# Shaping a minibinder against a Bacteroidales lipid A biosynthesis acyltransferase

The starting design is a 69-residue minibinder that lays its first helix and the region around its fourth strand against a largely helical patch on a lipid A biosynthesis acyltransferase from Bacteroidales.

Target sequence: MLMSKKPGKIGGTLLLCLTRPLALLPLGFHRACGRVLGRFIGKVVRYRRDVVMINLAKSFPEKRYDELAALCDRFYEHLGTIIGEALWFGGCTDAARLRRSHIVEIENPELLNRFFAEGRSVCAMYSHNGNWELIGGYVSYAYGEPLQIPENDICVIYRRLSNAAWDYFMGINRTAPLADRRNYEGMVETFSALRFILKHRSRTMLYNFITDQFPYSASSCVPVGNFLGQETLSMDGAVTLAHRLSLPLLYMGMRMKEDGNYLIRYSIIAEDASQHDPGEMLRKYYDLLEADIREQPWNYLWTHKRWK

Starting binder sequence: MHLKEGESKKLRYIDTDGNVMVVNVTKKDGLFVAEVFYESDQEKFQKNAIDLSIEELPSLLADYGLKPL

Here is the predicted structure of the unmutated complex.
């Protein structure tokens, strides 16, 4: 007899109970604690510090060891900060709290709205640049011009975490500011993405894909040439789907402002992805991402073994 | 480390993935200059530490996860 149990939901609920009171503290507190946590993770625990240092050395061969070590330390402060910000974000069950913070602002929402006004769904490619854990707050980030689609029509394509407790917790945390979280279908697991998009093809949707990590399987590996000076393999799901379905394809960059808040800026990769080679569109994504990384190298996730 | 002016020594280490890495230390003008690269492809991925001291080399090895062979 097989006993069915949901230990992930129980463990995830315990994580929420422990973190919820802390999440109500101000953003500045979480950022300060995050920096301290980041220094501890980087210098004391040394969590994947060898991966980070090798990645930085290969990406910035012109930098000396002491410059790379300083950049590494700055990155760990960033890593701790984004953890603190994500915890704070989970306490934003009232979207007004999120909006009043100005933690994220979309610089050019009119670019998205142009396509929505035409009844066209949009495919946006983002990355582990900035704080990707905050992407669920989209409608709160459009200050000048509101996004011209309902919150329920904004989708995030994600990969389930292997730890069931963390997967449950992160699912609730990432959707904290949604007005009607129980009826929200927009958190779509990667392997269900095509089916979901085809099912909802008659709706005007925003599909958000994260593409910058090492491919999950050899059958979906595509060479894209050099990225940060290294021959790079990439997943091609976003460009392939956009090409196949004749969608606009955009790049989403997430830069850090001097006050520590983030600025999202969209750039067009293709007005109609079916009119462009998927390989060339994927190349353009990595060119845009590399430019953002070189401008703010600490503002990127370096603990991932991106080049194997 | 005892190097004469202009002399080089290759120190071999193993990283956490089992790759052999080389730290090539050269004495120039009374200072130590190091280059770090993978043995298998001779790729230089790090422009070396300029003044290689006892404290600097251990820190570099620890930061790259390098162990003696």
């Amino acid at each position: 007899m097989l006993m069915s149990k949901k230990p992930g939901k129980i463990g995830g609920t315990l994580l929420l109970c422990l973190t919820r009171p802390l999440a109500l503290l101000p953003l500045g507190f979480h950022r300060a604690c995050g920096r301290v946590l980041g220094r501890f993770i980087g210098k004391v625990v040394r969590y994947r510090r060898d991966v980070v240092m090798i990645n930085l050395a290969k990406s910035f061969p012109e930098k000396r060891y002491d410059e790379l070590a300083a950049l590494c330390d700055r990155f760990y402060e960033h890593l701790g900060t984004i953890i603190g910000e994500a915890l704070w974000f989970g306490g934003c069950t009232d979207a007004a709290r999120l909006r009043r913070s100005h933690i994220v602002e979309i610089e050019n929402p009119e670019l998205l709205n142009r396509f929505f006004a035409e009844g066209r769904s949009v495919c946006a490619m983002y990355s582990h640049n900035g704080n990707w854990e905050l992407i669920g707050g989209y409608v709160s980030y459009a200050y000048g011009e509101p996004l011209q689609i309902p919150e329920n029509d904004i989708c995030v394509i994600y990969r389930r975490l292997s730890n069931a407790a963390w997967d449950y917790f992160m699912g609730i945390n990432r959707t904290a500011p949604l007005a009607d979280r129980r009826n929200y279908e927009g958190m779509v697991e990667t392997f269900s993405a095509l089916r979901f998009i085809l099912k909802h093809r008659s709706r005007t949707m925003l599909y958000n894909f994260i593409t910058d990590q090492f491919p999950y399987s050899a059958s979906s590996c595509v060479p894209v040439g050099n990225f940060l000076g290294q021959e790079t393999l990439s997943m091609d799901g976003a460009v392939t789907l956009a090409h196949r379905l004749s969608l606009p394809l955009l790049y989403m960059g997430m830069r850090m402002k001097e006050d520590g808040n983030y600025l999202i800026r969209y750039s067009i990769i293709a007005e109609d992805a079916s009119q462009h080679d998927p390989g060339e569109m994927l190349r353009k994504y990595y060119d845009l991402l590399e430019a953002d990384i070189r401008e703010q190298p600490w503002n990127y996730l370096w603990t991932h073994k991106r080049w194997k | 480390m005892h190097l004469k002016e202009g002399e080089s020594k290759k120190l071999r280490y193993i990283d956490t993935d089992g790759n052999v890495m080389v730290v090539n230390v050269t004495k120039k003008d009374g200072l130590f200059v190091a280059e770090v690269f993978y043995e298998s492809d001779q790729e230089k991925f790090q422009k070396n530490a300029i003044d290689l001291s006892i404290e600097e080399l251990p820190s570099l090895l620890a930061d790259y996860g390098l162990k003696p062979l």

All structures and outcomes here come from computation, and none has been confirmed by experiment.

On the binder's helix, D63 forms salt bridges with target R46 and R49, rests against target M53 and Y65, and hydrogen-bonds to that tyrosine. Binder S59 and L60 also meet target Y65, while binder Y64 covers the nonpolar target residues M53, I54 and A57. Binder Y38, F45, Q46 and K47 lie along the target stretch from A57 to K63. In a separate binder loop, T16 hydrogen-bonds to target D50 and D17 pairs with target K305.

## Round 1: F45->A/K47->R/L60->W/D63->N

In the starting binder, loop residue F45 touches target A57 and K58, strand residue K47 meets target P61, and L60 and D63 share target Y65. The four replacements are predicted to impair binding severely, and no reliable pose emerges. Asparagine lacks the charge that D63 offers the two target arginines, which is one plausible cause among several.

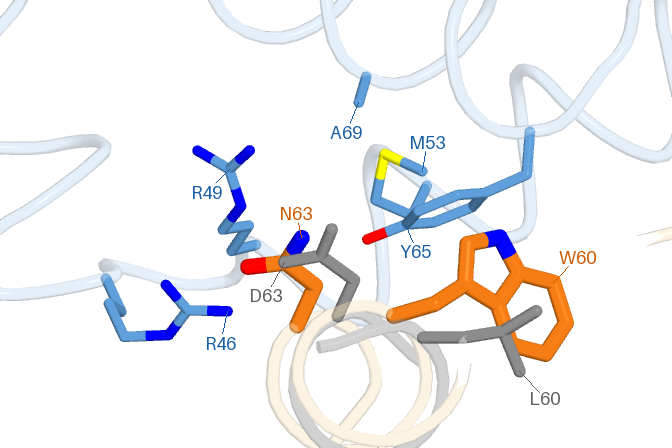
D63->N and L60->W near target R46, R49, M53 and Y65, with old side chains gray, new ones orange and target residues blue. Only one of the repeated predictions is pictured each time, with dashes for its possible hydrogen bonds; the discussion ignores those that don't recur across predictions.

## Round 2: K47->Y/A62->R/Y64->L

Binder K47 lies against target P61, while on the helix A62 grazes target R46 and Y64 covers the nonpolar patch. This set is favored by the calculation and becomes the current lead.

Binder R62 now lies against target R46 despite their like charges, and Y47 and L64 make only light contact. The pose shifts: binder I50 reaches target A57, E56 pairs with target R64, and D51 forms a backbone hydrogen bond with target Y65. These gains may outweigh the loss of the binder's D17 salt bridge and F45 packing.

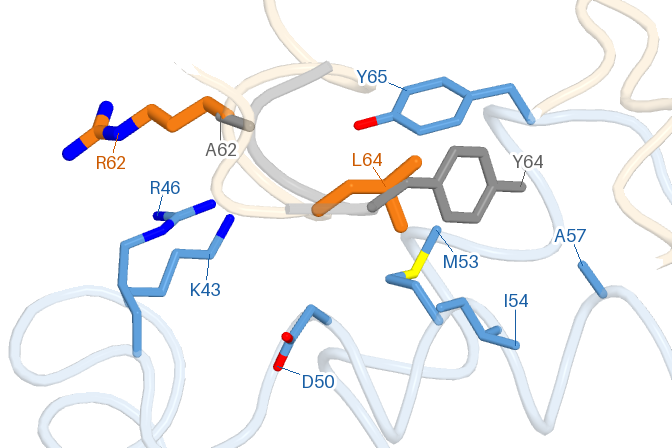
Y64->L and A62->R beside target R46, D50, M53, I54 and A57.

## Round 3: R62->K/L64->N

On the current lead's helix, R62 leans on target R46 and L64 brushes target D50, M53 and I54. The pair is strongly disfavored by the calculation, which cannot place the binder with confidence. Lysine preserves the charge, so suspicion falls on the polar asparagine facing a partly greasy surface.

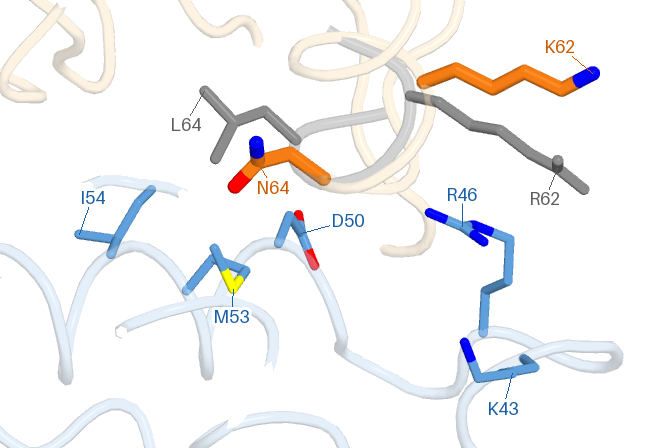
L64->N and R62->K with target R46, D50, M53 and I54.

## Round 4: Y47->K/D51->S/R62->A/L64->Y

Three replacements restore starting residues, removing the binder side chains that skim the nonpolar patch and meet target R46. The fourth alters strand residue D51, whose backbone bonds to target Y65. Together they are predicted to impair binding greatly. No dependable pose results; undoing round 2 may remove support for the shifted arrangement.

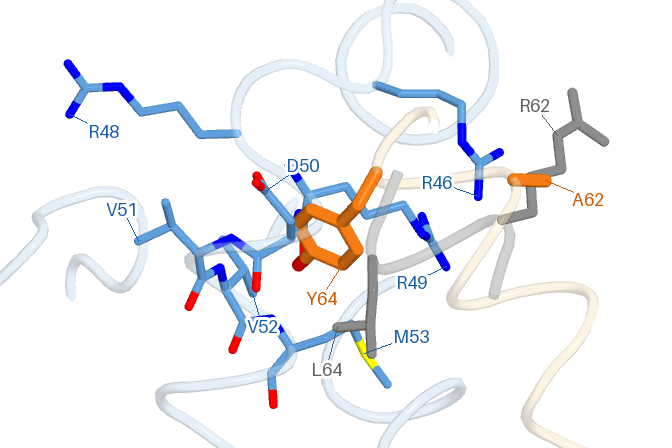
L64->Y and R62->A near target R46, R49, D50 and M53.

## Round 5: D17->E/Y47->L/S53->T/E56->L

Binder loop residues D17 and S53 graze target K305 and R64, respectively, and Y47 skims target A57 and K58. Helix residue E56 pairs with target R64 and touches target Y65. The variant is heavily disfavored by the calculation.

Both new leucines settle against target Y65, but the binder slides. Its I50 loses its packing, and the backbone bond to target Y65 passes from D51 to N48. This altered strand alignment may cost more than the leucines supply.

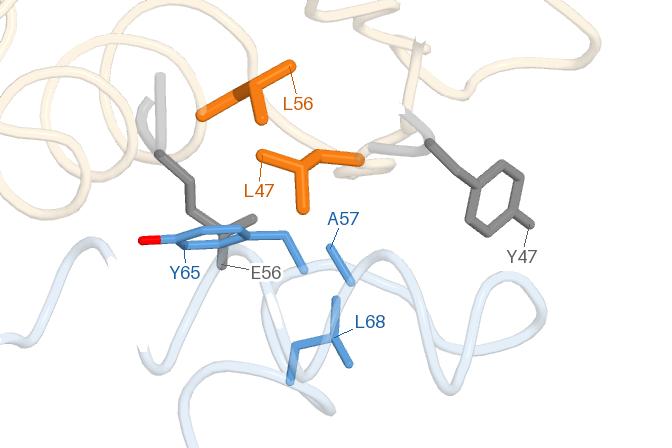
Y47->L and E56->L with target A57, Y65 and L68.

## Round 6: E43->D/S59->K

Binder E43 sits in a loop without lasting target contact, while helix residue S59 touches target Y65 and hydrogen-bonds to it through the backbone. The replacements are predicted to improve binding, and both carry forward. D43 remains out of contact, and K59 keeps the packing without the hydrogen bond. These contacts do not explain the gain.

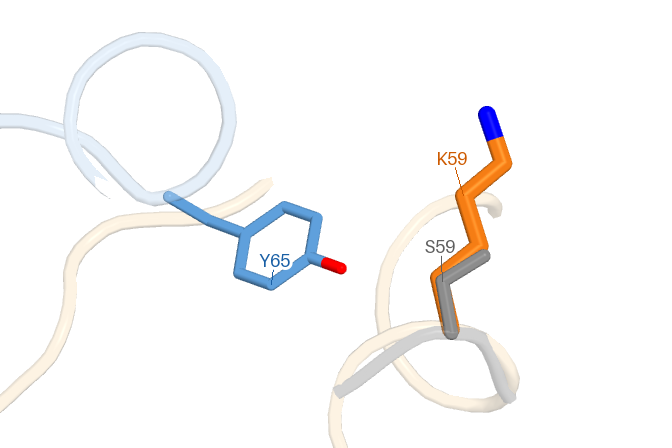
S59->K beside target Y65.

## Round 7: E56->M/D63->Q

Both binder helix acids form salt bridges, E56 with target R64 and D63 with target R46 and R49. Neutralizing them is predicted to impair binding sharply. The pose becomes uncertain, probably because neither methionine nor glutamine can balance the positive charge of these arginines.

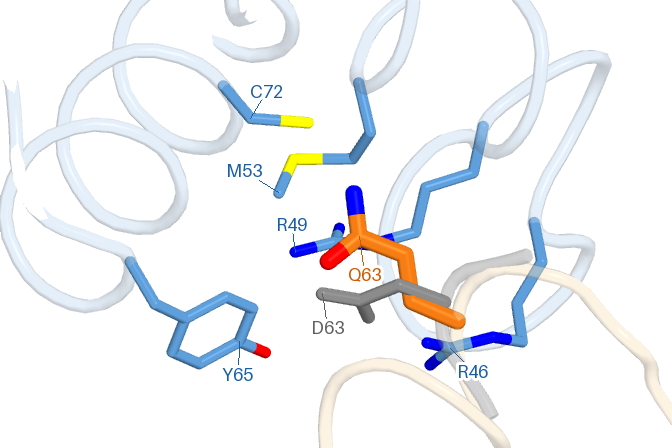
D63->Q near target R46, R49, M53 and Y65.

## Round 8: Q46->W/Y47->H/N48->E/K59->V

On the binder's fourth strand, Q46 grazes target K58, Y47 now has no stable partner, and N48 lies against target A57 and K58. Helix residue K59 touches target Y65. The combination is disfavored by a wide margin. Without a trustworthy pose, the contacts cannot say which replacement is responsible.

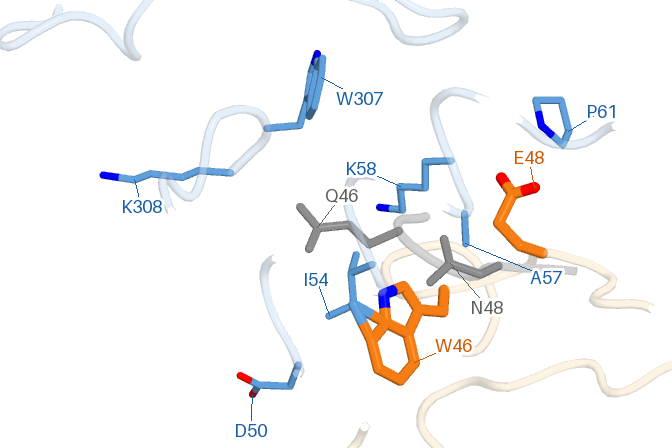
N48->E and Q46->W with target I54, A57, K58 and P61.

## Round 9: K59->R/L64->Y

Binder K59 rests on target Y65, and L64 on target D50 and I54. Enlarging both helix residues is predicted to impair binding substantially.

Y64 spreads over target M53, I54, A57 and Y65, and binder D17 regains its salt bridge. Yet the pose shifts, R59 only brushes target Y65, and binder D51 loses its backbone bond. The larger ring may fit well locally while displacing the neighboring strand.

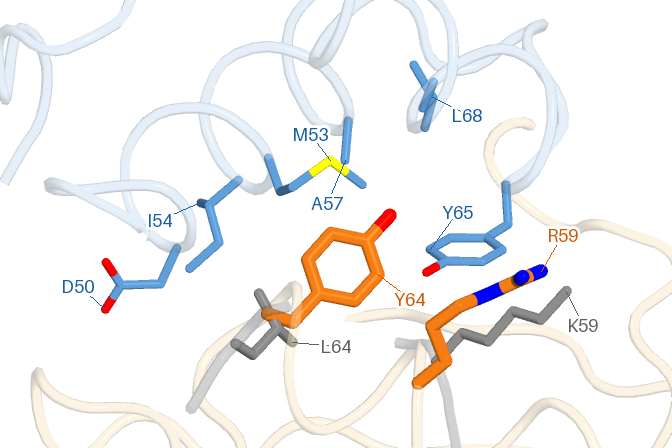
L64->Y and K59->R among target M53, I54, A57 and Y65.

## Round 10: Y47->W/L52->F/R62->Y

Binder Y47 has no lasting contact, loop residue L52 skims target R64 and Y65, and R62 lies against target R46. These aromatic replacements are strongly disfavored by the calculation.

W47 covers target M53, I54 and A57, F52 stays in light contact, and Y62 trades the like-charge pairing for a backbone hydrogen bond to target R46. The contacts look reasonable and leave the loss unexplained.

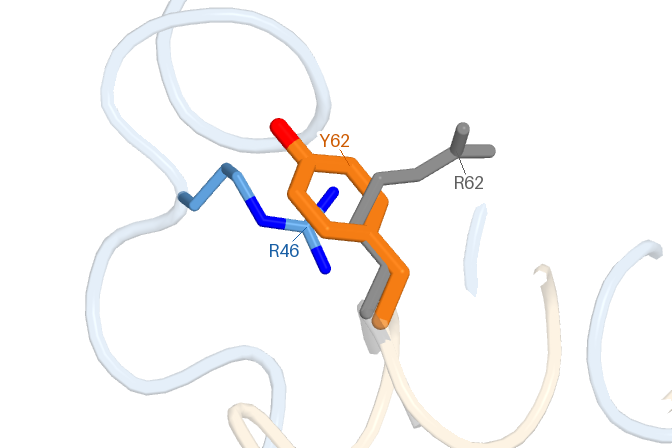
R62->Y next to target R46.

## Round 11: N48->F/I50->L/L52->W/D63->E

Along the binder's strand, N48 touches target A57 and K58, and I50 touches target A57, Y65 and L68. Binder L52 skims target R64 and Y65, while D63 bridges target R46 and R49. The set is predicted to impair binding severely, leaving no credible pose. Glutamate keeps the charge but may reach too far, and the two new aromatics could crowd the interface.

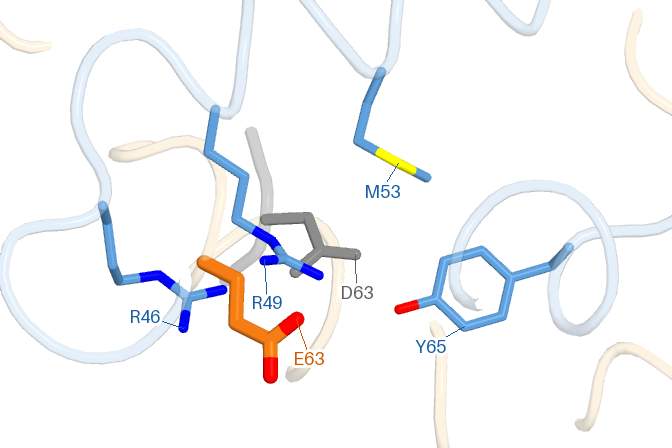
D63->E near target R46, R49, M53 and Y65.

## Round 12: K59->R/R62->Q/L64->N

On the binder's helix, K59 meets target Y65, R62 meets target R46, and L64 meets target D50 and I54. This trio is heavily disfavored by the calculation, and the binder's placement is unresolved. As in round 3, losing the nonpolar side chain at position 64 is a likely contributor, though neither round isolates it.

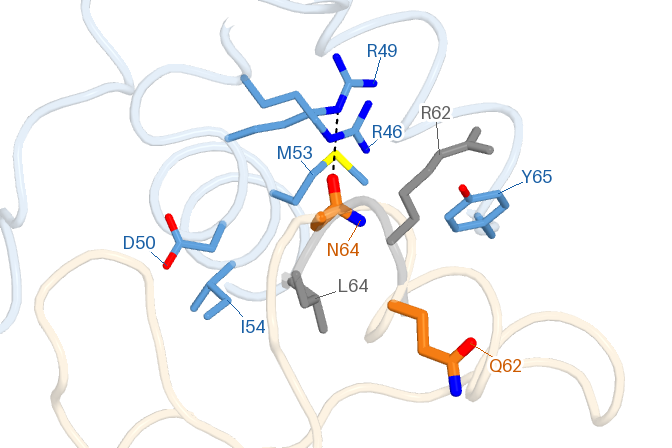
L64->N and R62->Q with target R46, D50, M53 and I54.

## Round 13: N48->S/A49->V/D51->M/L52->D

On the binder's strand, N48 touches target A57 and K58, A49 has no steady partner, and D51 lies against target R64 while bonding to the backbone of target Y65. Binder L52 brushes those last two residues. The replacements are predicted to improve binding greatly, and all four enter the current lead.

V49 nestles against target Y65 and L68, while S48 and M51 make only light contact. D52 takes over the salt bridge to target R64 from binder E56, despite the nearby target D66. Elsewhere, binder T16 and D17 recover their starting partners, and L31 reaches target R64. Binder I50 gives up its former packing but now supplies the backbone bond to target Y65. A compact nonpolar contact and a relocated acid probably help seat the binder across a wider surface.

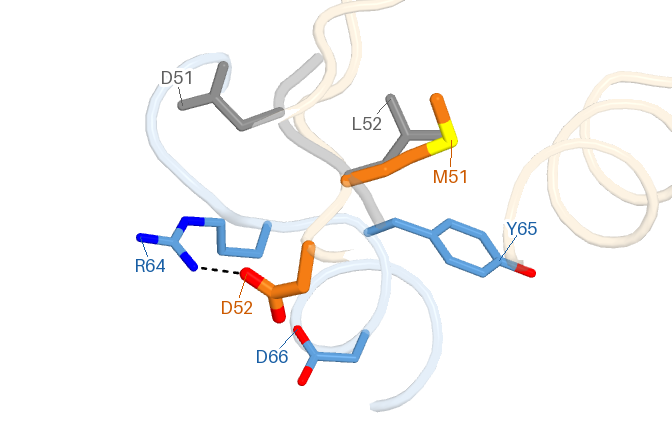
L52->D and D51->M beside target R64, Y65 and D66.

## Round 14: Y47->N/S48->G/K59->R

In the current lead, Y47 lies against target I54 and K58, S48 grazes target A57, and K59 touches target Y65. The variant is strongly disfavored by the calculation. It docks differently, with N47 and G48 meeting target P61 and R59 out of contact. Removing the ring and adding a flexible glycine may unseat the strand.

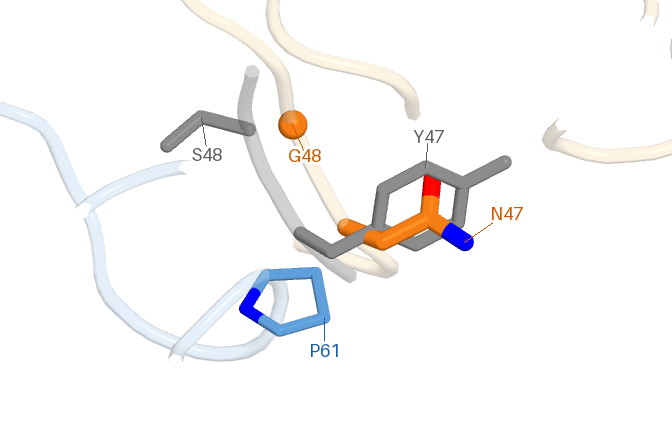
Y47->N and S48->G near target P61.

## Round 15: Q46->Y/E56->I/L60->Q

Binder strand residue Q46 lightly contacts target K58 and Q230, while helix residues E56 and L60 both press on target Y65. These replacements are predicted to impair binding, though less severely than the previous set. The binder adopts another pose, in which Y46 skims target P61 and E62 and neither I56 nor Q60 holds a contact. Lost packing around target Y65 is a plausible cause.

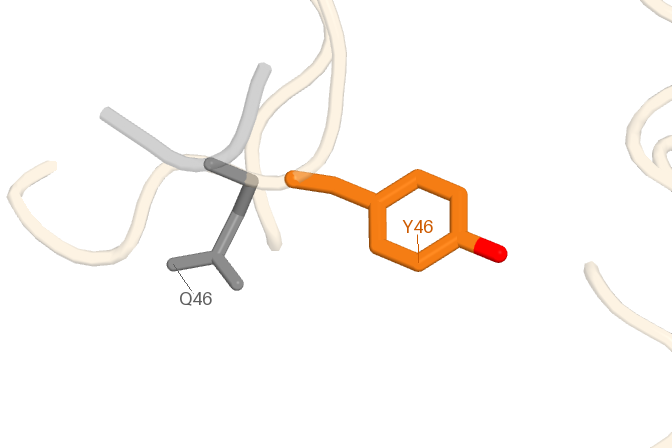
Q46->Y, with no target residue near enough to be drawn.

## Round 16: V20->P/R62->K

Binder V20, on the second strand, makes no lasting target contact, and R62 leans on target R46. Predicted binding is essentially unchanged, so the current lead stays. P20 remains out of contact, K62 behaves much like arginine, and binder D63 adds packing against target R49. Lysine's apparent acceptability here strengthens the case against L64->N in round 3.

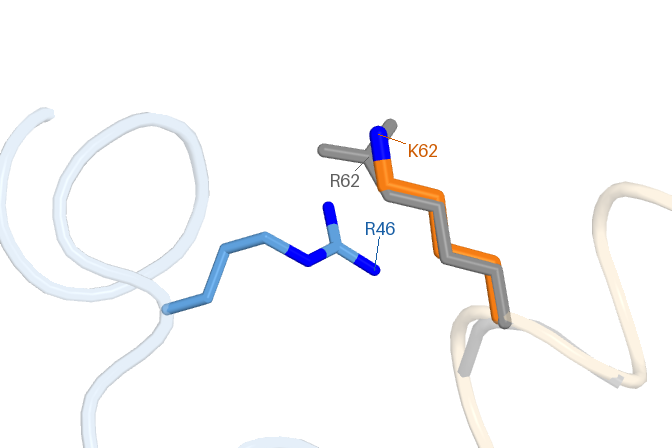
R62->K beside target R46.

## The final design and what the target wants

The best design is the one from round 13. It carries E43->D/K47->Y/N48->S/A49->V/D51->M/L52->D/S59->K/A62->R/Y64->L, has a confidently modelled interface, and is predicted to bind far better than the start.

Final binder sequence: MHLKEGESKKLRYIDTDGNVMVVNVTKKDGLFVAEVFYESDQDKFQYSVIMDSIEELPKLLRDLGLKPL

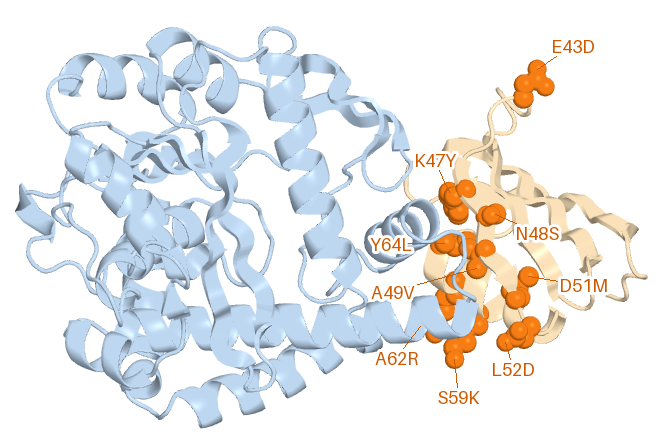
The whole final complex, with the target pale blue, the binder pale orange and side chains that differ from the start as orange spheres.

Because replacements always come in groups, preferences at single positions are inferences. The predictions favor acids facing the target's basic residues: binder D63 at target R46 and R49, D52 at target R64, and D17 at target K305, with neighboring T16 bonding to target D50. They also favor surrounding target Y65 with the binder's nonpolar V49 and L60, the long side chains of E56 and K59, and a backbone hydrogen bond from the fourth strand.

For the patch around target M53 and I54, the preferred combination is leucine at binder position 64 and tyrosine at 47. Either arginine or lysine appears acceptable at binder position 62.

The calculation disfavors every set that replaces binder D63, even with glutamate, and every set that exchanges L64 for asparagine or tyrosine. Sets introducing tryptophan also fare poorly. The predictions favor side chains that let helix and strand sit together around target Y65 over bulk that merely adds local contact.